How does a protein grip a surface where charged side chains, nonpolar patches and bare backbone lie side by side? This site on an SCP domain-containing protein from Moritella yayanosii mixes arginines and glutamates with aromatic rings and an accessible β-strand, and any polar group a binder covers must give up its water. The binder here is a nanobody. Every structure and outcome below is computed, and none has been measured.

Target sequence: MLLVSAVAPVVWDEQLQQSAYAHSQNMAAGDYFNHRDKQGHRVGERTYAAGYNWRAAGENIAAGQLEASVVIQGWLGSKGHCLNIMDAEYSQMGMAPYTNKNSYYGIYWTQVLATPL

Starting nanobody: QVQLVESGGGSVQAGGSLRLSCAASGSTISNYDMAWFRQAPGKGREGVAVIVANIPYGDAVKGRFTISQDNAKNTLYLQMNSLKPEDTAMYYCAADLREDKNKVSRYPSYFSYWGQGTQVTVSS

A model of the two together, with the target as the first chain:
């Protein structure tokens, strides 16, 4: 388990949330689980398309968990995901699930962290 | 490994224009996040412009510089207009392999490959 110091809180951003929602929806509808979507786009392209002019952007994804608290605890327990969350370069975030009962995992989660230009 | 060589620098009067080129070899630039950075004497490297999501603008010079690339020529460009003396710096081309990464960045630490730079000097 990674022990981390307190970092400055990130602020919720609606454009990052919209980007997160769209990626969760695409993963659920397309039945895939990857940072790179079917158009070959990563978090940078998606956040920019949502209107967010990033200086830096990062993404955590999860699938199968039914509640956000479980997802966040899982990410905090994973070294790579925890380091992404705790990166002092980010000042804002958004997060969203999407449910598709016909998909392999049923529910998909995306968190987008970023700092603006 | 990709190798990057900048060209097109030189001296120009304030208000003038230059176009920088970054010729790449050893790998196809379409597989990389590409960027221009600059460094004035005594300062750190700062991001000028990136192509990471087909985003064609820079941090410090918004509206005056335009980044583009020509994949057929394996070359990255920086069109620099309305140059000012404060644009005087060494300009560097930078690249990082576009893998299934969960992040993108305009910070210099994100980029693994660098050219040797081309000097731009803008006189008043």
């Amino acid at each position: 388990m990674l022990l981390v110091s307190a970092v400055a809180p990130v602020v919720w951003d609606e454009q990052l949330q919209q980007s997160a929602y769209a990626h969760s929806q695409n993963m659920a509808a397309g039945d895939y689980f990857n940072h790179r979507d079917k158009q070959g786009h990563r978090v940078g392209e998606r956040t920019y398309a949502a209107g967010y002019n990033w200086r830096a952007a990062g993404e955590n994804i999860a699938a199968g968990q039914l509640e956000a608290s479980v997802v966040i605890q899982g990410w905090l327990g994973s070294k790579g995901h925890c380091l992404n969350i705790m990166d002092a370069e980010y000042s804002q975030m958004g997060m969203a699930p999407y449910t598709n009962k016909n998909s392999y995992y049923g529910i998909y989660w995306t968190q987008v962290l970023a700092t603006p230009l | 490994q990709v190798q990057l060589v900048e060209s097109g620098g030189g001296s120009v009067q304030a208000g003038g224009s230059l176009r920088l080129s970054c010729a790449a070899s050893g790998s196809t630039i379409s597989n990389y996040d590409m960027a221009w950075f600059r460094q004035a004497p005594g300062k750190g490297r700062e991001g000028v412009a990136v192509i990471v999501a087909n985003i064609p603008y820079g941090d410090a010079v918004k509206g005056r510089f335009t980044i583009s690339q020509d994949n057929a020529k394996n070359t990255l460009y920086l069109q620099m207009n309305s140059l000012k003396p404060e644009d005087t710096a060494m300009y560097y081309c930078a690249a990082d392999l576009r893998e299934d990464k969960n992040k993108v960045s305009r910070y210099p630490s994100y980029f693994s490959y660098w050219g040797q730079g081309t000097q731009v000097t803008v006189s008043s």

Numbering runs sequentially along each chain, without an antibody scheme. Each variant edits the template, meaning the best nanobody so far, and is compared with it.

## E99P + Y107K + Y110W

In the binder's CDR3 loop, Tyr107 rests against target Arg55, Ala56 and Glu89. Glu99 grazes target Arg36 and Arg42, and Tyr110 brushes the latter. For predicted binding, is E99P + Y107K + Y110W an upgrade or a downgrade?

A downgrade, so the starting design remains the template. Lys107 forms a salt bridge with target Glu89 but leaves Ala56, while Pro99 and Trp110 find no steady partner. The loss cannot be assigned to one edit.

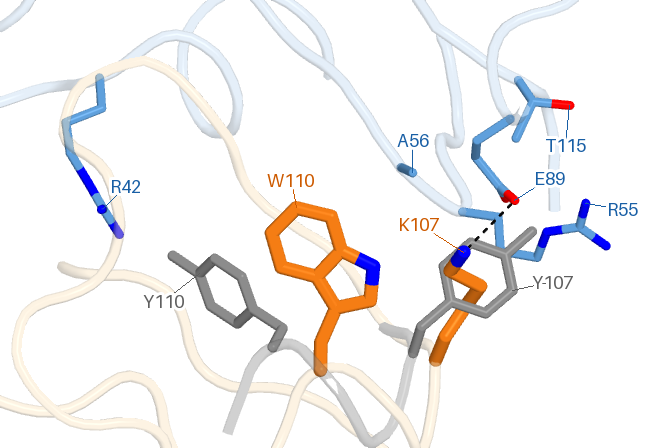
Y107K and Y110W near target Arg42, Arg55 and Glu89, with old side chains gray, new ones orange and target residues blue. Dashes in these pictures mark polar contacts in a single prediction; the discussion ignores those that don't recur across predictions.

## V52I

Val52, in CDR2, leans on target Trp54. Is predicted binding better after V52I, or not?

Not better; it is about the same, and the template keeps valine. Ile52 touches the same ring, so the extra carbon seems tolerated without adding much.

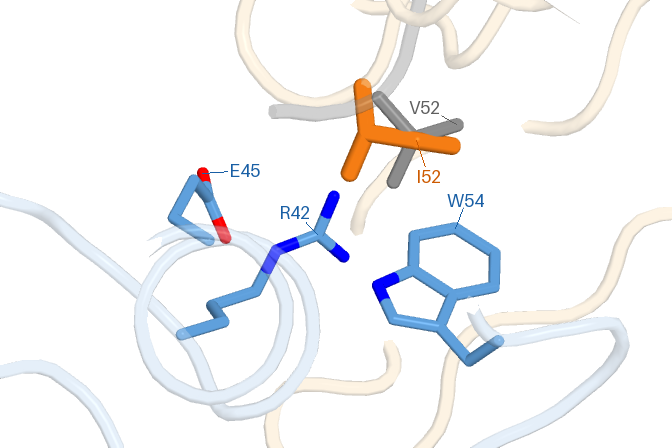
V52I beside target Arg42, Glu45 and Trp54.

## V104F

Val104, in CDR3, nestles among target Gly44, Trp54 and Ala57, sharing a backbone hydrogen bond with Ala57. Is the V104F variant predicted to bind more tightly than the template?

No; computed binding is far weaker, and the edit is dropped. The nanobody cannot be placed reliably, which suggests that a phenyl ring overfills this space.

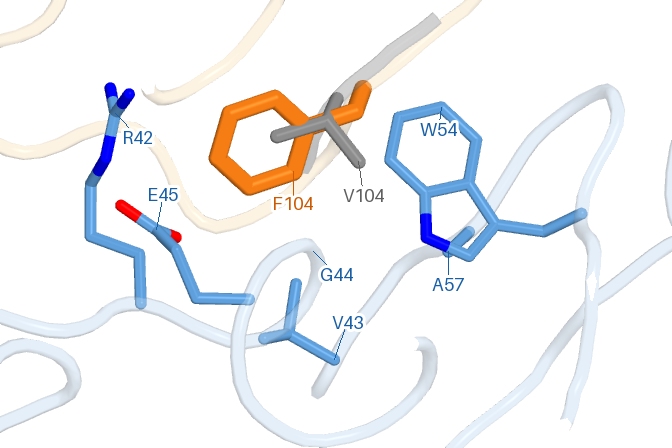
V104F among target Gly44, Trp54 and Ala57.

## R106P

CDR3's Arg106 pairs backbones with target Arg55, hydrogen-bonds to the Trp54 backbone, and lies against both residues and Leu117. Is the R106P variant expected to hold the target more tightly?

Seemingly not; its modelled grip loosens greatly, and the template stands. No dependable pose emerges. Proline lacks an amide hydrogen and restricts the chain, so it probably disrupts the backbone pairing.

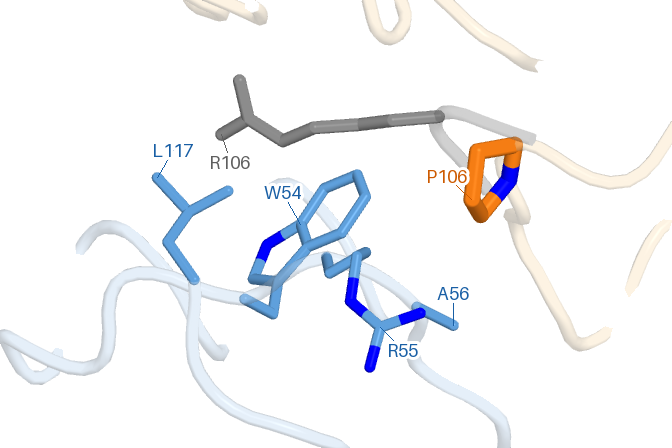
R106P beside target Trp54, Arg55 and Leu117.

## N102L

Asn102, in CDR3, touches target His35 and hydrogen-bonds to the Glu59 backbone through both its own backbone and its side chain. Does N102L help predicted binding, hurt it, or leave it alone?

It hurts, so asparagine stays. Leu102 keeps the backbone pairing and meets target His35, His81 and Asn84, while binder Lys103 gains target Glu89 and Tyr90. The added contacts apparently cannot replace the side-chain hydrogen bond.

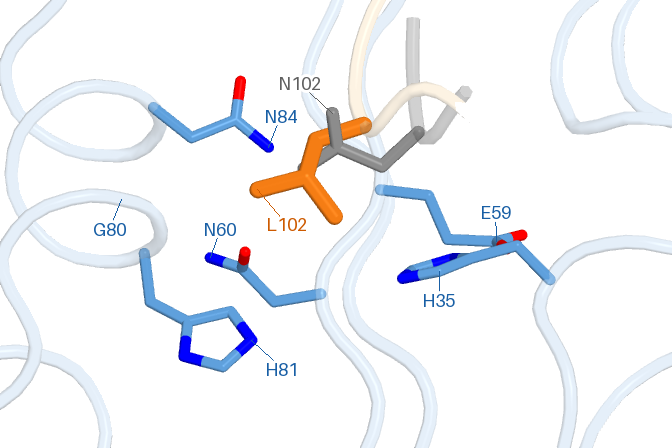
N102L near target His35, Glu59, His81 and Asn84.

## V52P + A53S + K103R

In CDR2, Val52 touches target Trp54 and Ala53 touches target Glu45. In CDR3, Lys103 forms a salt bridge with target Asp87. Does V52P + A53S + K103R enhance predicted binding?

No, it is essentially unaltered, and the edits are not kept. Pro52 only skims target Arg42 and Glu45, but Ser53 takes over the Trp54 contact. Arg103 preserves the salt bridge and adds a backbone hydrogen bond to target Arg42. Gains and losses may cancel.

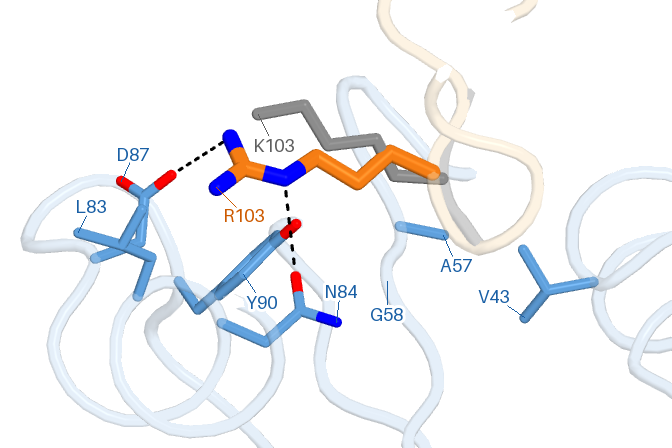
K103R near target Asn84, Asp87 and Tyr90.

## D33P + N102R + R106S

Asp33, in CDR1, forms a salt bridge with target Arg42, while binder Asn102 and Arg106 hold the target backbone at Glu59, Trp54 and Arg55. Is D33P + N102R + R106S a predicted upgrade or downgrade?

A large downgrade, leaving the template unchanged. Arg102 and Ser106 keep their backbone pairing, and Arg102 reaches target Gly80. However, the salt bridge disappears, as do the original side-chain hydrogen bonds and the packing by binder Val52 and Ala53. Any of these losses could contribute.

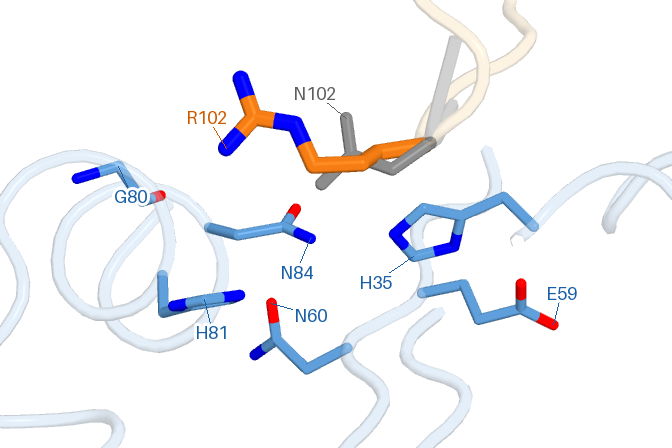
N102R near target His35, Glu59 and Gly80.

## I55R + N102F

The binder's Ile55, in CDR2, has no steady partner, while its Asn102 engages target His35 and Glu59. Is computed binding better after I55R + N102F?

It's worse, and neither edit is kept. The new arginine also finds no lasting contact. Phe102 lies against target His35 and Asn84 but, like leucine, bonds to Glu59 only through its backbone, a plausible cause of the decline.

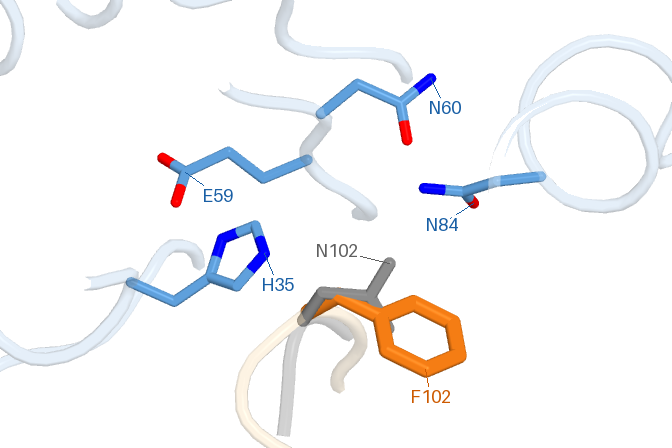
N102F near target His35, Glu59 and Asn84.

## S105L

Ser105, in CDR3, only brushes target Trp54, Arg55 and Ala56. Does the S105L variant bind more tightly than the template in the prediction?

No; predicted binding is much weaker, and serine stays. No reliable pose is found. Serine sits between two backbone-paired residues, where a larger side chain may push the chains apart.

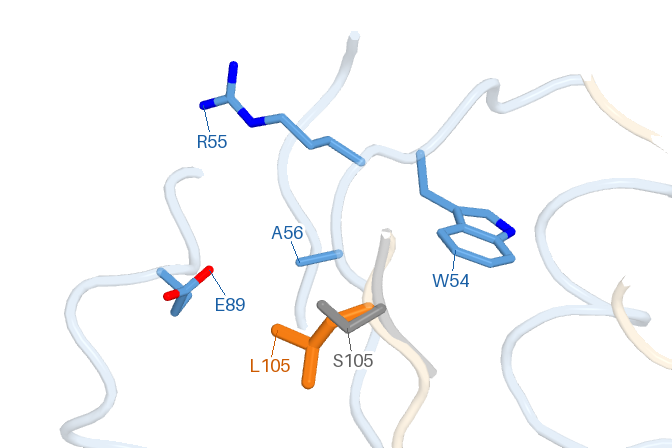
S105L beside target Trp54, Arg55 and Ala56.

## A53E + R98P

Binder Ala53 rests on target Glu45, and CDR3's Arg98 puts a positive charge close to target Arg42. Is the A53E + R98P variant expected to hold on more tightly?

Seemingly yes, and it becomes the template. Glu53 forms salt bridges with target Arg36 and Arg42, and Pro98 just grazes Arg42. Binder Tyr57 gains a hydrogen bond to target Glu45, while binder Val52 loses its Trp54 contact. Trading repulsion for attraction probably helps, though neither edit is tested alone.

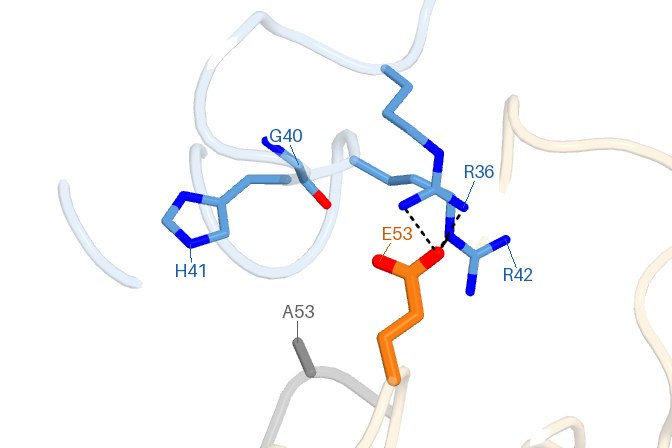
A53E near target Arg36 and Arg42, with the old binder laid onto the new pose.

## E53A + N102A + V104P

Binder Glu53 pairs with target Arg36 and Arg42, while binder Asn102 and Val104 bond to the target strand at Glu59 and Ala57. Is E53A + N102A + V104P helpful, harmful or neutral for predicted binding?

Very harmful, so the template stands. The nanobody adopts a different pose: Ala102 pairs with target Ala57, Pro104 retains only target Trp54, and Ala53 meets target Gly44, Glu45 and Trp54 without salt bridges. The loop seems to slip along the strand, perhaps because proline cannot donate a backbone hydrogen bond.

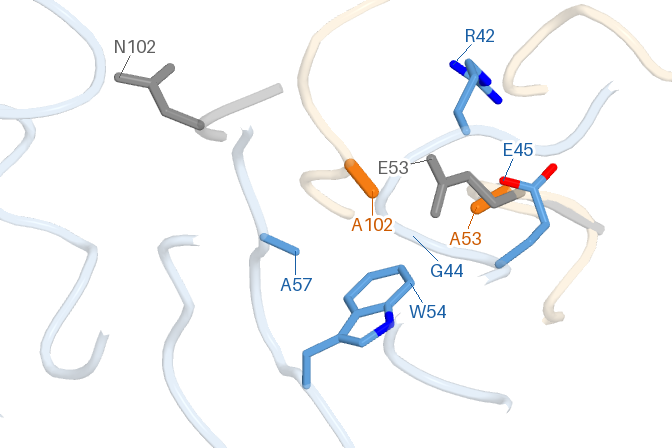
N102A and E53A near target Glu45, Trp54 and Ala57, with the old binder overlaid on the new pose.

## N102G + V104I + Y107R

In CDR3, Asn102 meets target His35 and Glu59, Val104 meets target Gly44, Trp54 and Ala57, and Tyr107 covers target Arg55, Ala56 and Glu89. Does N102G + V104I + Y107R enhance modelled binding?

No, it reduces it sharply, and all three edits are dropped. Backbone pairing survives, but Gly102 has no side chain to contribute, Ile104 packs only against target Trp54, and Arg107 keeps only target Glu89, now as a salt bridge. Backbone bonds alone appear insufficient.

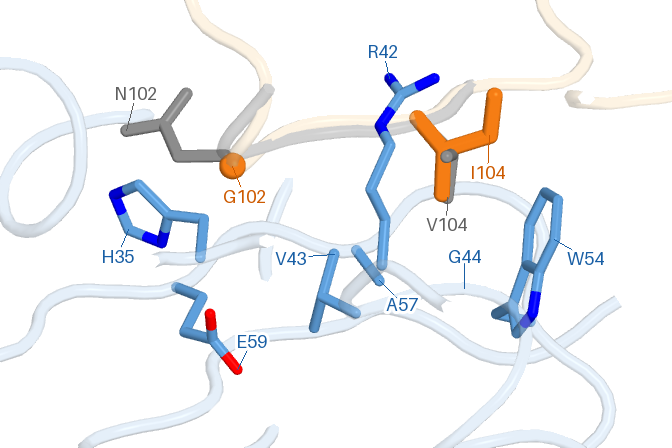
V104I and N102G near target His35, Trp54, Ala57 and Glu59.

## S105I

Binder Ser105 lies lightly against target Trp54, Arg55 and Ala56. For predicted binding, is S105I an upgrade or a downgrade?

A steep downgrade, and serine stays again. As with leucine, no trustworthy pose emerges. The position probably needs a small residue, although loss of the hydroxyl could also matter.

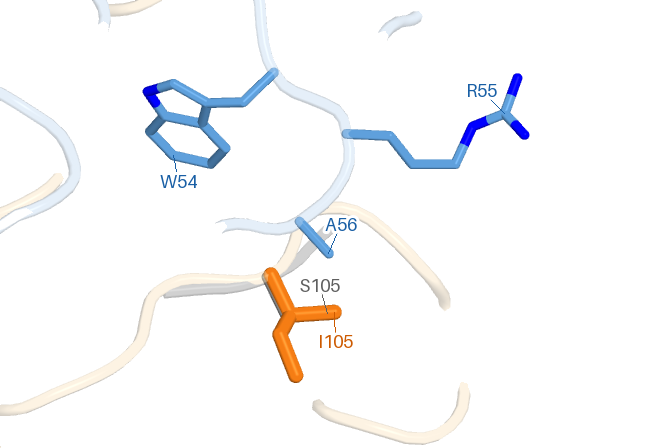
S105I beside target Trp54, Arg55 and Ala56.

## V104I + Y107L + S109H

Binder Val104 sits among target Gly44, Trp54 and Ala57. Further along CDR3, Tyr107 spans target Arg55, Ala56 and Glu89, and Ser109 skims that glutamate. Is predicted binding better after V104I + Y107L + S109H, or not?

It's worse, so the template is retained. Ile104 loses target Gly44, Leu107 loses target Ala56, and His109 makes no steady contact. Shape may matter more here than nonpolar character alone.

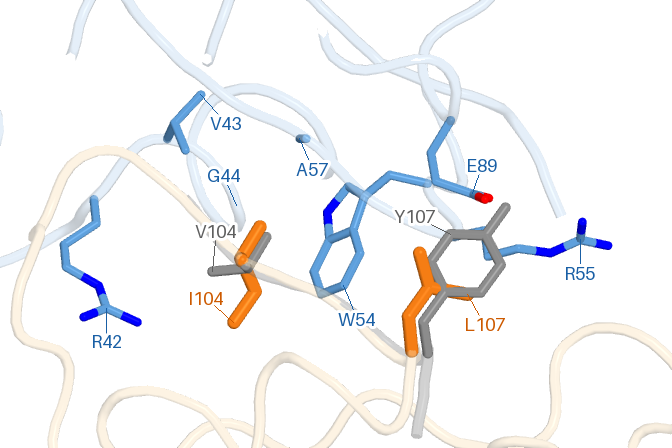
V104I and Y107L near target Trp54, Arg55, Ala57 and Glu89.

## Y107R

The binder's Tyr107 lies across target Arg55, Ala56 and Glu89. With Y107R alone, is the variant predicted to bind more tightly than the template?

No; computed binding is weaker, and tyrosine stays. Arg107 forms a salt bridge with target Glu89 but gives up Arg55 and Ala56. A charge pair competing with water is probably worth less than the ring's broad contact.

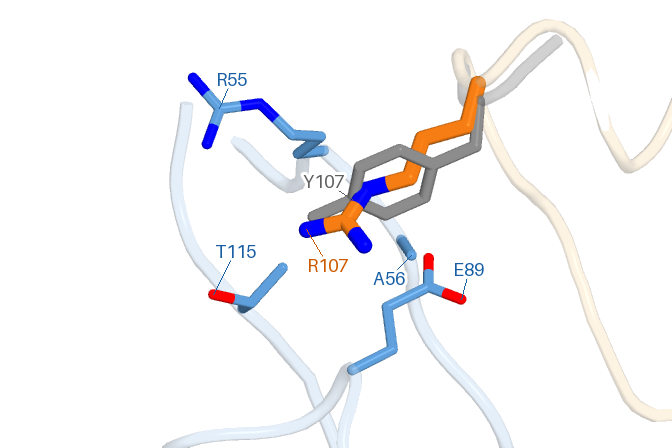
Y107R near target Arg55, Ala56 and Glu89.

## P56S

Pro56, in CDR2, makes no lasting contact with the target. Does the P56S variant hold on more tightly in the model?

Seemingly yes, and it becomes the template. Ser56 merely brushes target Leu117, but its neighbours rearrange. Binder Val52 regains target Trp54, and binder Glu53 trades its salt bridges for packing and a hydrogen bond at the backbone of target Gly44. Binder Ile55 loses a contact with target Glu45. Removing proline may let the loop settle more comfortably.

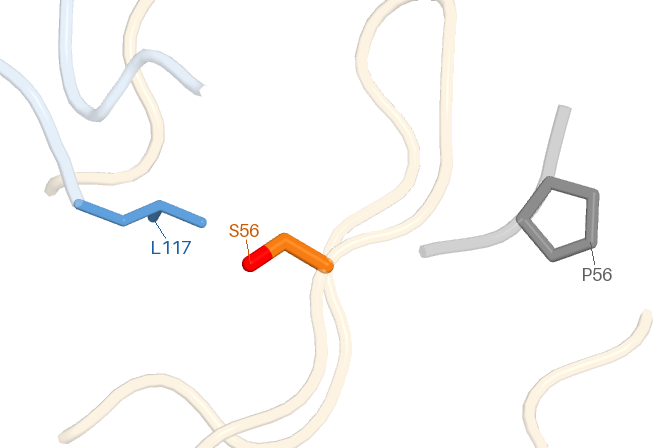
P56S near target Leu117, with the old binder laid onto the new pose.

## E99Y + R106T + Y110F

In this template, the backbone of binder Glu99 hydrogen-bonds to target Arg36, Tyr110 bonds to target Arg42, and Arg106 engages target Trp54 and Arg55. Does E99Y + R106T + Y110F help predicted binding, hurt it, or neither?

It hurts badly, and the edits are discarded. Tyr99 and Phe110 have no steady partners. Thr106 bonds to the backbone of target Arg55 but loses arginine's packing. The damage may be shared among these edits.

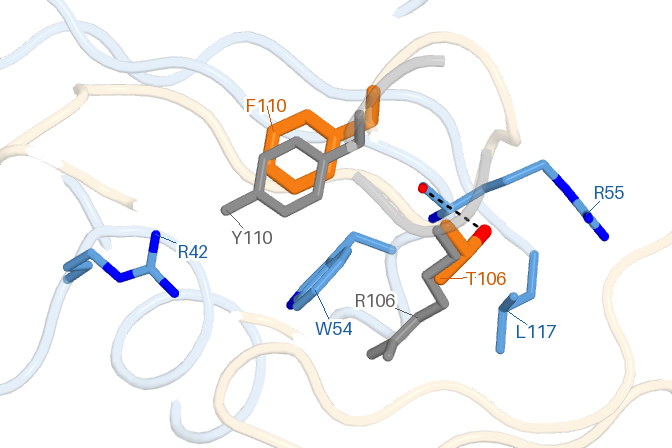
R106T and Y110F near target Arg42, Trp54 and Arg55.

## N54I + K103Y + R106I

Asn54, in CDR2, touches target Tyr48. Binder Lys103 pairs with target Asp87, and binder Arg106 holds target Trp54 and Arg55. Does N54I + K103Y + R106I enhance predicted binding?

Yes, it does, and all three edits enter the template. Ile54 contacts both target Tyr48 and Trp54. Tyr103 loses the salt bridge and only grazes the target, while Ile106 keeps backbone pairing and packing with target Arg55. Nonpolar contact with the aromatic patch may outweigh the lost polar bonds, but no edit is isolated.

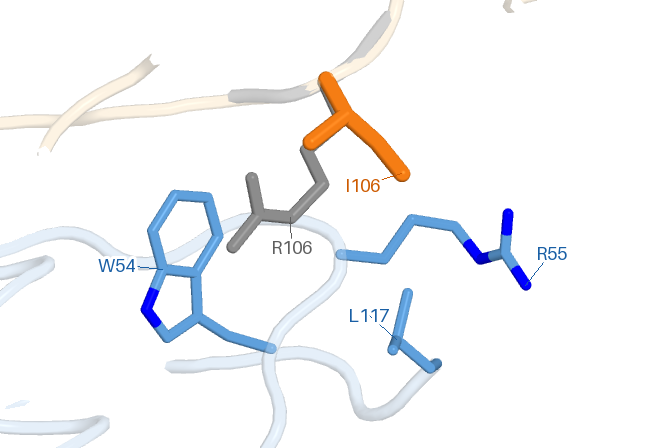
R106I beside target Trp54, Arg55 and Leu117.

## What the predictions favor

The best design carries A53E + N54I + P56S + R98P + K103Y + R106I and is predicted to bind far better than the start, with a confidently modelled interface.

Final nanobody: QVQLVESGGGSVQAGGSLRLSCAASGSTISNYDMAWFRQAPGKGREGVAVIVEIISYGDAVKGRFTISQDNAKNTLYLQMNSLKPEDTAMYYCAADLPEDKNYVSIYPSYFSYWGQGTQVTVSS

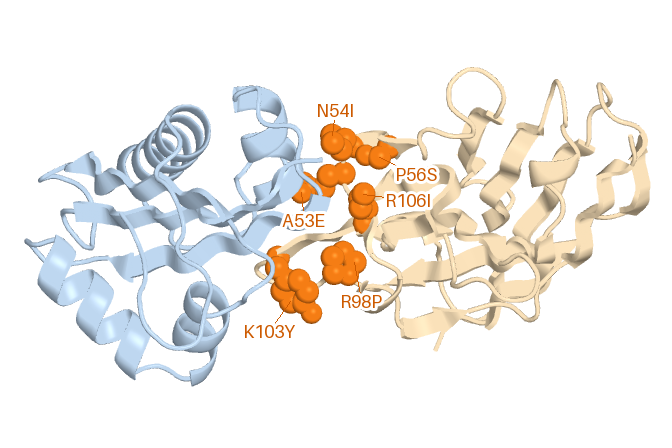
The final complex, with the target pale blue, the binder pale orange and side chains that differ from the start as orange spheres.

The predictions favor a CDR3 that lies along the target strand, with binder positions 102, 104 and 106 pairing backbones with target Glu59, Ala57 and Arg55. They prefer asparagine at 102 for its side-chain hydrogen bond, compact valine at 104, small serine at 105 and tyrosine at 107 against target Arg55. Position 106 accommodates arginine or, alongside other edits, isoleucine, both of which pack against that same target residue.

Around this core, the favored design sets binder Asp33 against target Arg42 and removes the nearby positive charge at 98. Binder Glu53 hydrogen-bonds to target backbone, nonpolar Val52 and Ile54 cover the target's aromatic patch, and serine outperforms proline at 56.

The predictions argue against bulky groups at binder positions 104 and 105, proline in the paired segment, and trading Asn102's hydrogen bond for nonpolar contact or Tyr107's ring for a salt bridge.